The target is a metallophosphoesterase from Rhodobacterales.

Target sequence: MQKIVVFTDIHFVPEGETIIGLDPAARFAQGLAHAQKHHPDAARIVITGDLTHHGTDPEYRRLQAALADVQIPVSLMLGNHDRRGPFRSVFTDAPQTPEGFV

Starting binder: SLLDREIRAAVEMSRIIRETIRRLSGGDEELSAAGMIAANLYAAEQGYGPLVVDEDLVEEILTPAKRESIREFAREAYEEFRREQ

Predicted structure:
Amino acid sequence: MQKIVVFTDIHFVPEGETIIGLDPAARFAQGLAHAQKHHPDAARIVITGDLTHHGTDPEYRRLQAALADVQIPVSLMLGNHDRRGPFRSVFTDAPQTPEGFV
Amino acid sequence: SLLDREIRAAVEMSRIIRETIRRLSGGDEELSAAGMIAANLYAAEQGYGPLVVDEDLVEEILTPAKRESIREFAREAYEEFRREQ
């Protein structure tokens, strides 16, 4: 049996923006730190979309930076707010799946 | 793939949480997004870390009891978020 860790609807925004006073990147970093500390044996971290709030290149670059040092394999899945073009311009090596995800 | 069942369970769990929070927010787009962001951190603060999918969840995700448990989690996370607002 393998376990996976899930984040959902992380809604990254460009640097300096917030959603109802929340900084999505800061919240994600806290959750990611907990995941790596408490579940280092997870087979994968799956982030189900929406990954970004506006579907823009700066948001995906910000997410990419947040994932830079993660040791657990990460799978990203796009949601309705995400845009495939900007996503692929940043995550150039992301695999595709039958669900149309990265 | 080897993780296909686990990923499907993760997607289903995410849908239940999203539907619950969207309902609690009255359908407000930004409040729903904020609620989802808060739910990820709430899971971590409760000692679960981010949401975890294991074999038990894969087997139980379609049962009414587990689905209600997930809705209860989402409601608790949203209520904590709103108390802080």

Every structure and every binding outcome below is computed by a model, and none of it is an experimental finding.

Problem. The first design makes two replacements in the starting binder. A34Q is in helix 2, where A34 rests against the target's I20. P50I is in a loop, where P50 lies against the target's V5, F7 and A35. State whether the pair is favourable or unfavourable for binding.

Solution. Unfavourable, and by a wide margin, in the model's prediction; the starting binder remains the running best. Q34 gains contacts with the target's I19, I20 and L22, including side-chain hydrogen bonds to the backbone of I19 and L22. I50, however, leaves V5 and F7 for K3 and H39, and the binder's loop pairs with the target's strand in a shifted way. That shift may be the cost, though the two replacements can't be separated.

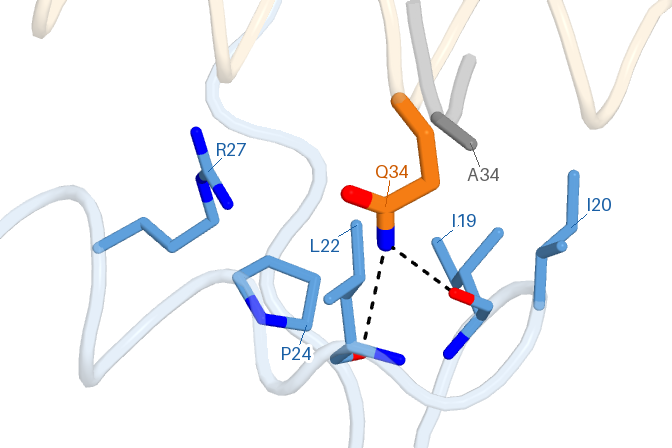
A34Q near the target's I19, I20, L22, P24 and R27, with the old side chain gray, the new one orange and the target's residues blue. Throughout, dashed lines are the polar contacts of just the one model drawn; the text goes by what most predictions agree on, which may be fewer bonds.

Problem. The next design combines E6L, E45R and L51N. In helix 1, E6 lies against the target's I4. In helix 2, E45 has no lasting contact. In the loop, L51 pairs backbone to backbone with the target's V6. Say what the trio does to the interaction with the target.

Solution. It is predicted to tighten it, so all three replacements carry forward. L6 touches the target's Q2 and I4, R45 reaches H34, and N51 keeps the backbone pairing while its side chain adds a hydrogen bond to the backbone of V6. A plausible reason is that a greasy side chain suits I4 better than a charged one, but the trio shares the credit.

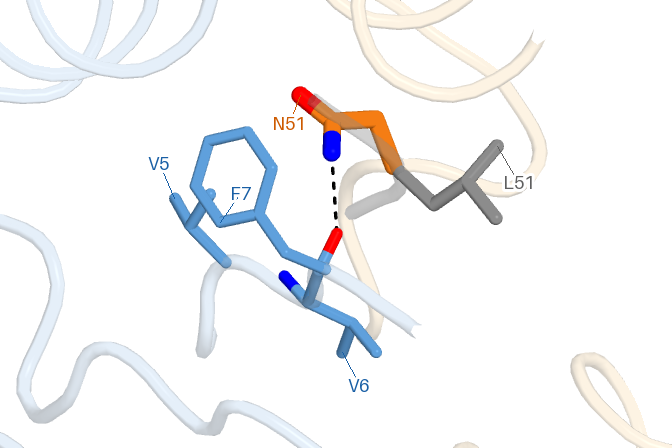
L51N near the target's V5, V6 and F7.

Problem. M36E, I37S and D54Y are now made together. In helix 2, M36 covers the target's T8 and D9, while I37 sits among H11, I19, L22, P24 and R27. In the loop, D54 touches K3. Rate the trio as positive, negative or null for affinity.

Solution. Negative, most likely; the running best is unchanged. E36 hydrogen-bonds to the target's H11 but brings a negative charge close to D9. S37 exchanges all of its predecessor's contacts for one hydrogen bond to the backbone of I10. Y54 touches M1 and K3. The loss of greasy contact at position 37 probably hurts, though no single replacement can be blamed.

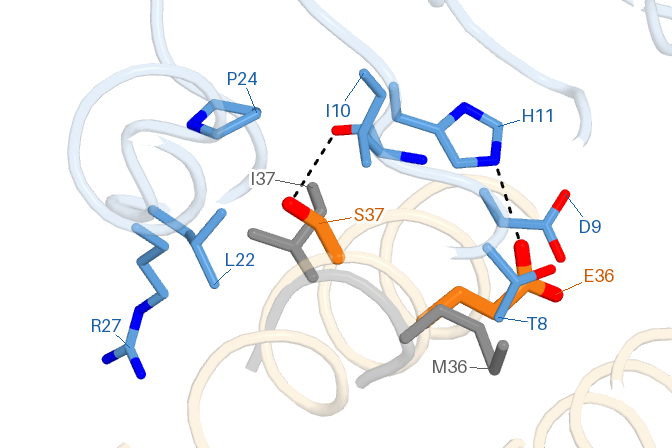
I37S and M36E near the target's T8, D9, I10, H11, L22, P24 and R27.

Problem. This design brings V52I, D54T and E84Q. In the loop, V52 touches the target's K3 and H39, and D54 touches K3. In helix 4, E84 forms a salt bridge with R27. State whether the trio is favourable or unfavourable for binding.

Solution. Unfavourable, according to the prediction, and none of it is kept. I52 holds its old contacts and adds V5, and T54 stays on K3. Q84 is uncharged and only grazes R27, so the lost salt bridge may matter, but the trio was tested only as a whole.

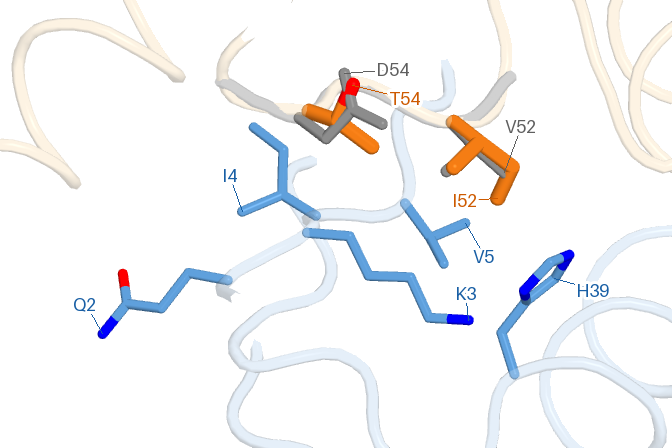
V52I and D54T near the target's Q2, K3, I4, V5 and H39.

Problem. M36T stands alone. M36, in helix 2, lies over the target's T8 and D9. Say what M36T does to the interaction with the target.

Solution. It loosens the interaction, by the model's estimate, and M36 stays. T36 still touches both T8 and D9, so the list of contacts doesn't explain the result. Threonine is shorter than methionine, and it may simply cover less of the surface.

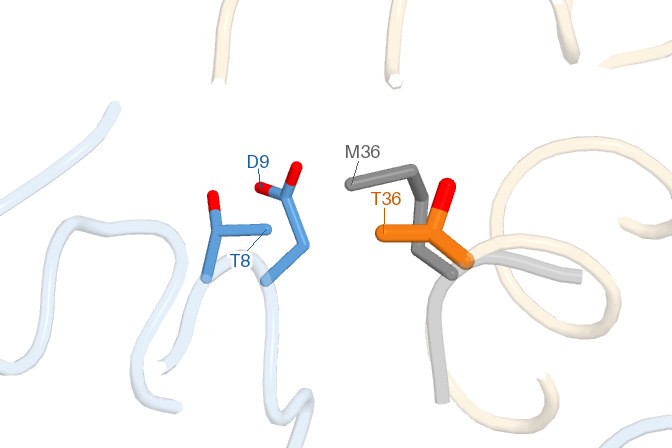
M36T near the target's T8 and D9.

Problem. One position along, I37V shortens a side chain that touches the target's H11, I19, L22, P24 and R27. Rate I37V as positive, negative or null for affinity.

Solution. Null, most likely; the running best keeps I37. V37 holds on to L22, P24 and R27 but gives up H11 and I19. Valine is still greasy and branched, which may be why the smaller side chain costs so little here.

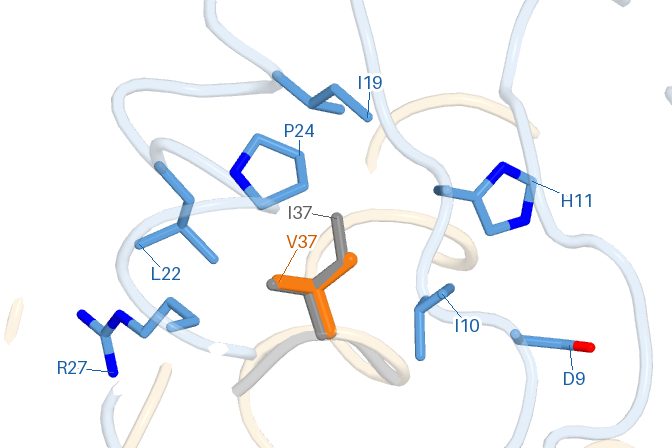
I37V near the target's D9, I10, H11, I19, L22, P24 and R27.

Problem. Three replacements arrive together: N51V, V53S and P64D. In the loop, N51 binds the backbone of the target's V6 through both its own backbone and its side chain. V53 pairs with the backbone of I4 and touches I4 and V6. P64, in helix 4, has no lasting contact. State whether the trio is favourable or unfavourable.

Solution. Unfavourable, the model predicts, and the running best stands. V51 now touches K3 and H39, and S53 touches M1 and K3. Both backbone pairings are gone, which is the likeliest reason, while D64 still meets nothing on the target.

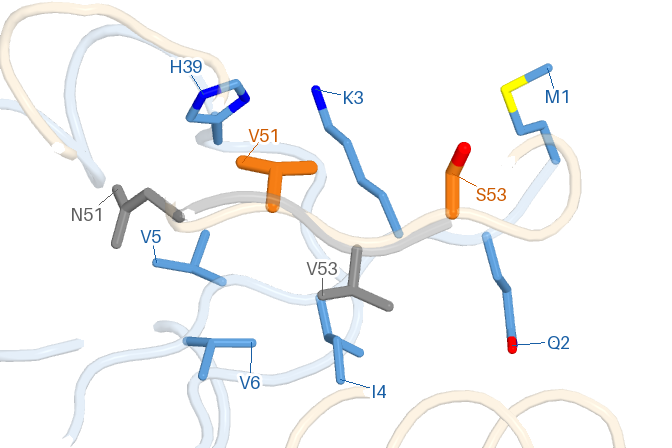
N51V and V53S near the target's M1, Q2, K3, I4, V5, V6 and H39.

Problem. L31Y is in helix 2, where L31 only grazes the target's I20. Y48N is in the loop, where Y48 has no lasting contact. Say what the pair does to the interaction with the target.

Solution. The prediction is a tighter interaction, and both replacements join the running best. Y31 now rests firmly against I20, and N48 comes near H39. The larger aromatic ring probably covers I20 better than leucine did, though Y48N may contribute too.

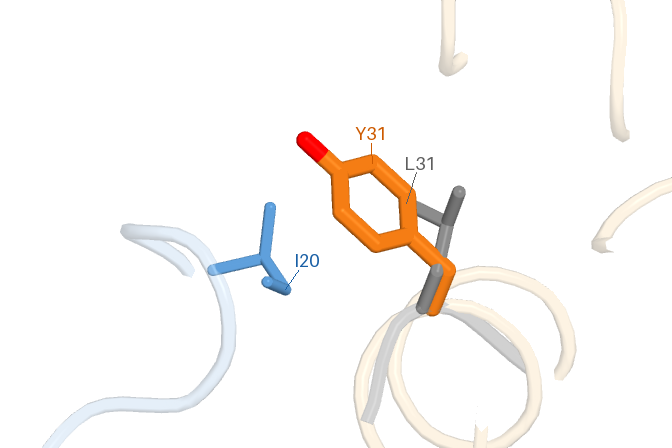
L31Y near the target's I20.

Problem. S14Y puts a large ring in helix 1, where small S14 hydrogen-bonds to the target's T8 and lies against it. Rate S14Y as positive, negative or null for affinity.

Solution. Negative, most likely, so S14 is retained. Y14 touches V6 and T8 and hydrogen-bonds to the backbone of V6, but the bond to T8 is lost. The binder's R18 also loses its hydrogen bond to the backbone of the target's G49. The ring may be too bulky for this spot.

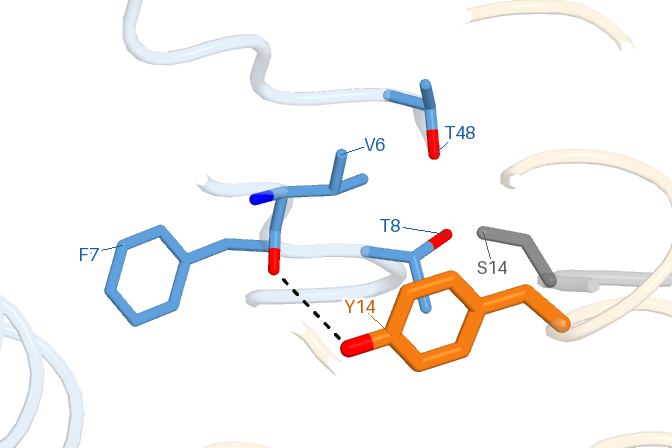
S14Y near the target's V6, F7, T8 and T48.

Problem. M36T returns, now in a binder that carries Y31 and N48. M36 again covers the target's T8 and D9. State whether M36T is favourable or unfavourable for binding.

Solution. Unfavourable once more, as predicted, and M36 stays. This time T36 keeps D9 but loses T8. The shorter side chain again seems to cover too little.

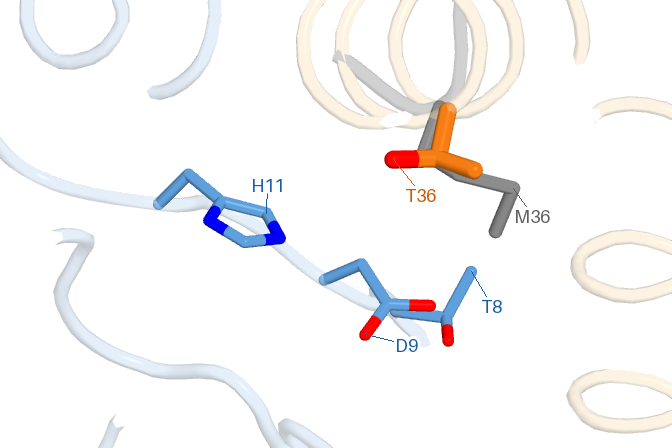
M36T near the target's T8, D9 and H11.

Problem. M13Y is a single replacement in helix 1, where M13 has no lasting contact with the target. Say what M13Y does to the interaction with the target.

Solution. It tightens the interaction, in the model's view, and Y13 enters the running best. Y13 rests against the target's V6, and neighbouring S14 gains a hydrogen bond to T48. A few contacts elsewhere disappear, including the one between the binder's V53 and V6. The broad aromatic ring probably gives this idle position a greasy surface to cover.

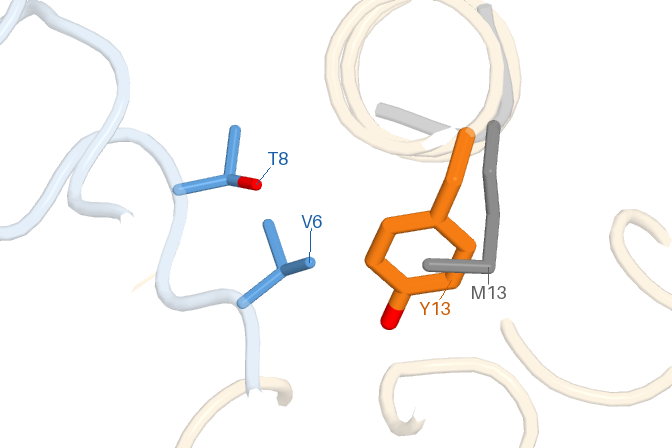
M13Y near the target's V6 and T8.

Problem. I7V, Y31R and E55A come as a set. In helix 1, I7 skims the target's I4, V46, M77 and E99. In helix 2, Y31 lies on I20. In helix 3, E55 touches M1. Rate the set as positive, negative or null for affinity.

Solution. Null, most likely, and the running best is unchanged. V7 still skims I4, V46 and M77, R31 only grazes I20, and A55 comes near Q2. These contacts look weaker, yet the prediction hardly moves, so the edge of the interface may be tolerant.

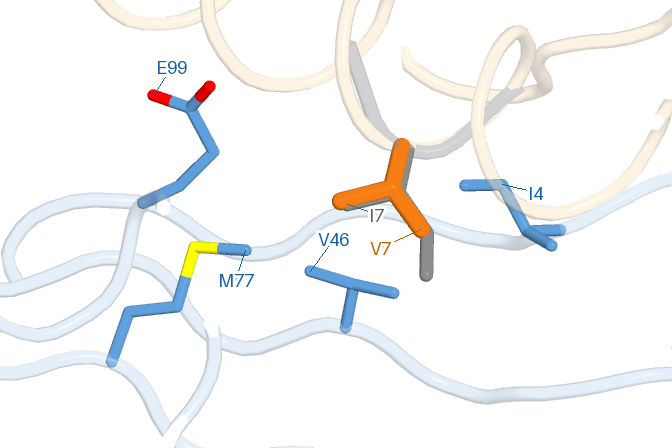
I7V near the target's I4, V46, M77 and E99.

Problem. V11A, R18E and I37F are made together. In helix 1, V11 touches the target's M77 and E99, while R18 forms a salt bridge with D9 and hydrogen-bonds to the backbone of G49. In helix 2, I37 touches H11, L22, P24 and R27. State whether the set is favourable or unfavourable.

Solution. Strongly unfavourable, the model predicts; nothing is kept. A11 reaches nothing, E18 faces D9 and D50 with the same negative charge, and F37 keeps only P24 and R27. Charge repulsion is a likely contributor, though the set can't be untangled.

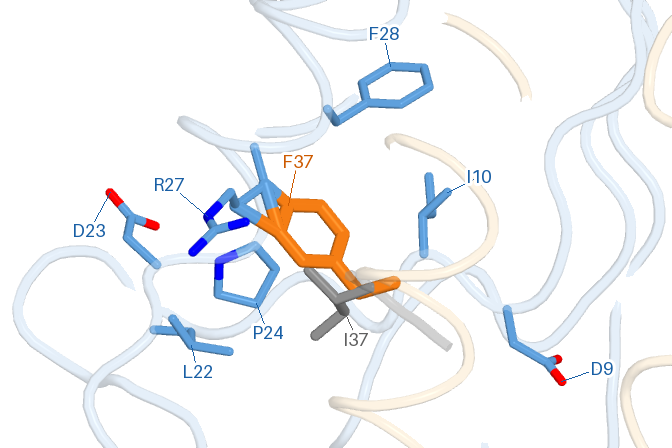
I37F near the target's D9, I10, L22, D23, P24, R27 and F28.

Problem. The replacements are L6V, E30K and F81Y. L6, in helix 1, touches the target's Q2 and I4. E30, in helix 2, lies against I20. F81, in helix 4, lies against I20 and L22. Say what they do together to the interaction.

Solution. They are expected to loosen it, and the running best holds. V6 loses Q2, K30 stays on I20, and Y81 loses I20. Valine's smaller size may explain part of the result, but the three changes were never tested apart.

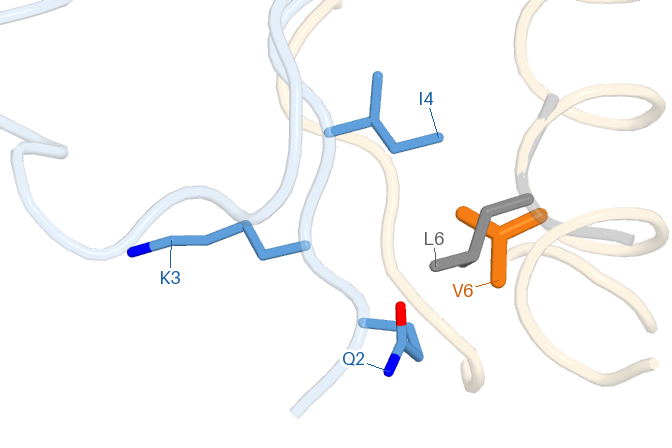
L6V near the target's Q2, K3 and I4.

Problem. L41N swaps a greasy side chain for a polar one in helix 2, where L41 lies against the target's Q30. Rate L41N as positive, negative or null for affinity.

Solution. Null, most likely, so L41 remains. N41 leaves Q30 and hydrogen-bonds to R27, both to its side chain and to its backbone. The new polar contacts may roughly pay for the lost greasy one.

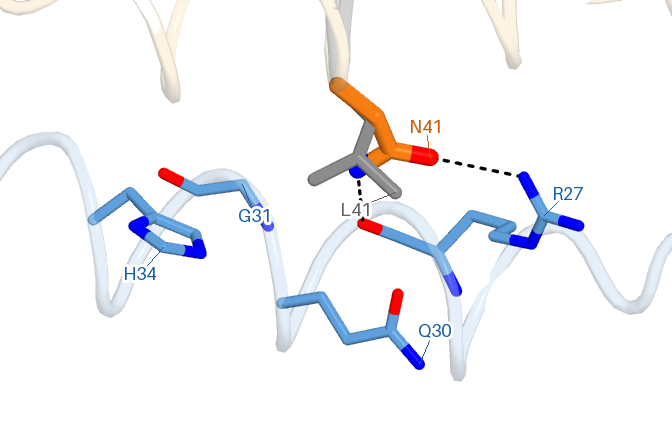
L41N near the target's R27, Q30, G31 and H34.

Problem. I7L and V52F are paired. I7, in helix 1, skims the target's I4, V46, M77 and E99. V52, in the loop, touches K3 and H39. State whether the pair is favourable or unfavourable for binding.

Solution. Unfavourable, by a large predicted margin, and the running best is untouched. L7 touches V46 and F101, and F52 adds V5 to its old contacts. Elsewhere, Y13 loses V6, R18 loses its packing against D9, and N51 loses its side-chain hydrogen bond. The bulky F52 may disturb its surroundings, but I7L could share the blame.

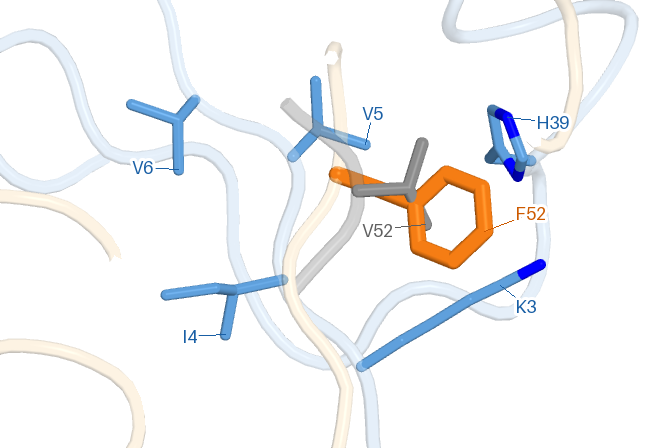
V52F near the target's K3, I4, V5, V6 and H39.

Problem. V11A, R18K and I37K change three contact positions. V11 touches the target's M77 and E99, R18 holds D9 and the backbone of G49, and I37 lies among H11, L22, P24 and R27. Say what the set does to the interaction.

Solution. It loosens it greatly, according to the prediction, and is set aside. A11 again reaches nothing. K18 keeps the salt bridge with D9 and adds one with D50, so lost charge pairing is not the obvious cause. K37 hydrogen-bonds to the backbone of D9 and I10, but it puts a positive charge beside R27, a likely handicap.

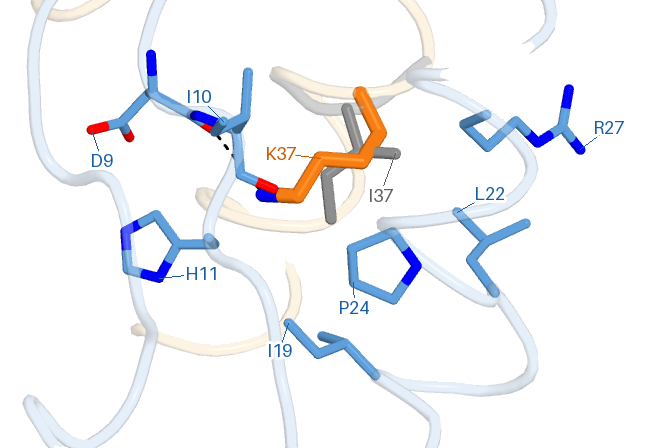
I37K near the target's D9, I10, H11, I19, L22, P24 and R27.

Problem. V11Q is in helix 1, where V11 touches the target's M77 and E99. E29K is in helix 2, where E29 hydrogen-bonds to H81. Rate the pair as positive, negative or null for affinity.

Solution. Null, most likely; the running best stays put. Q11 keeps M77 but not E99, and K29 only grazes H81. Glutamine is long enough to go on covering M77, which may soften the change.

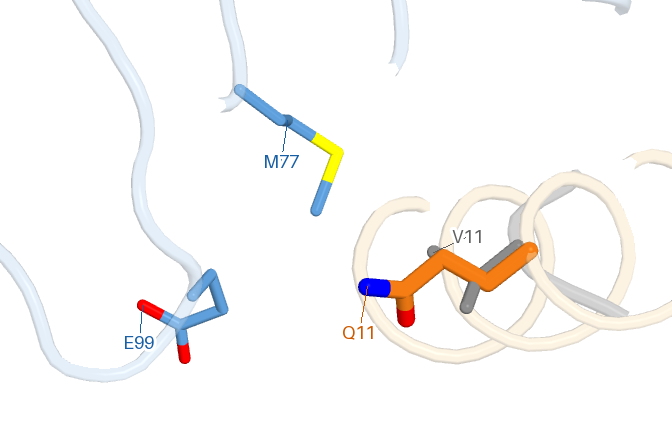
V11Q near the target's M77 and E99.

Problem. R18I removes the charge that pairs with the target's D9, along with the hydrogen bond to the backbone of G49. E55L, in helix 3, replaces a side chain that touches M1. State whether the pair is favourable or unfavourable.

Solution. Neither; the prediction is neutral, and R18 and E55 remain. I18 lies against T8 and D9, while L55 comes near Q2. The greasy contact with T8 may offset the lost salt bridge.

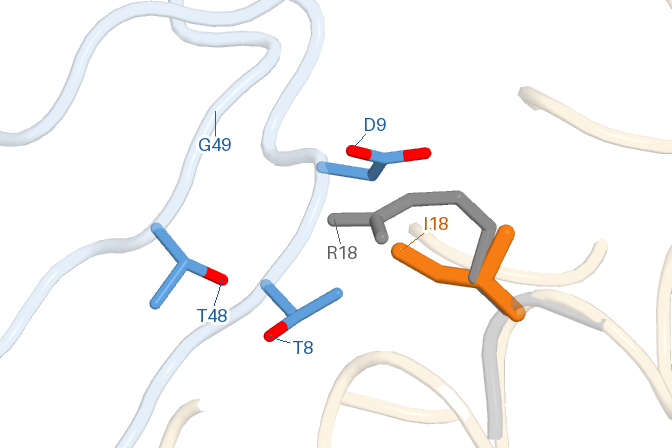
R18I near the target's T8, D9, T48 and G49.

The overall best is therefore the running best that carries E6L, E45R, L51N, L31Y, Y48N and M13Y. It is predicted to be far better than the starting binder.

Final binder: SLLDRLIRAAVEYSRIIRETIRRLSGGDEEYSAAGMIAANLYAARQGNGPNVVDEDLVEEILTPAKRESIREFAREAYEEFRREQ

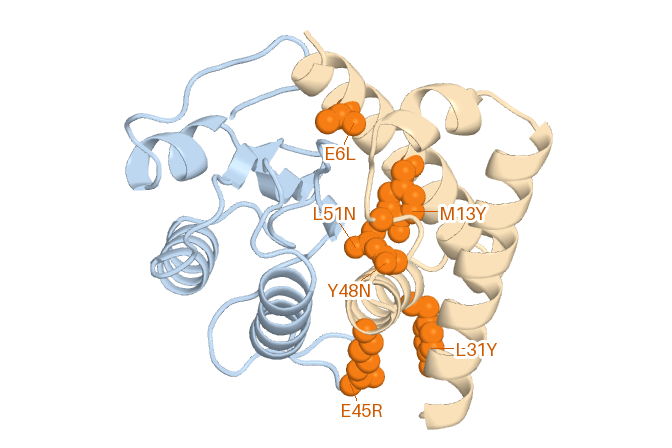
The whole final complex, with the target pale blue, the binder pale orange and the side chains that differ from the start shown as orange spheres.

What does this target want from a binder? The predictions favor a loop that pairs backbone to backbone with the target's V6 and I4, through positions 51 and 53. N51 suits this site, and V52 looks better left at its modest size. The clearest lessons come from single replacements. Position 13 gains from an aromatic ring over V6, position 14 is better small and polar beside T8, and position 36 needs methionine's length over T8 and D9.

Position 37 wants a medium-sized greasy side chain near L22, P24 and R27. Valine serves about as well as isoleucine, while serine, phenylalanine and lysine appear only in losing sets. With similar doubt, leucine looks best at position 6, alanine at 34, and a side chain larger than alanine at 11. Y31 came in with a gain, yet arginine was tolerated there, and position 41 accepts leucine or asparagine. At 18, arginine can pair with D9 but does not seem essential. What to avoid is a negative charge facing D9, a positive one beside R27, and anything that disrupts the loop's pairing.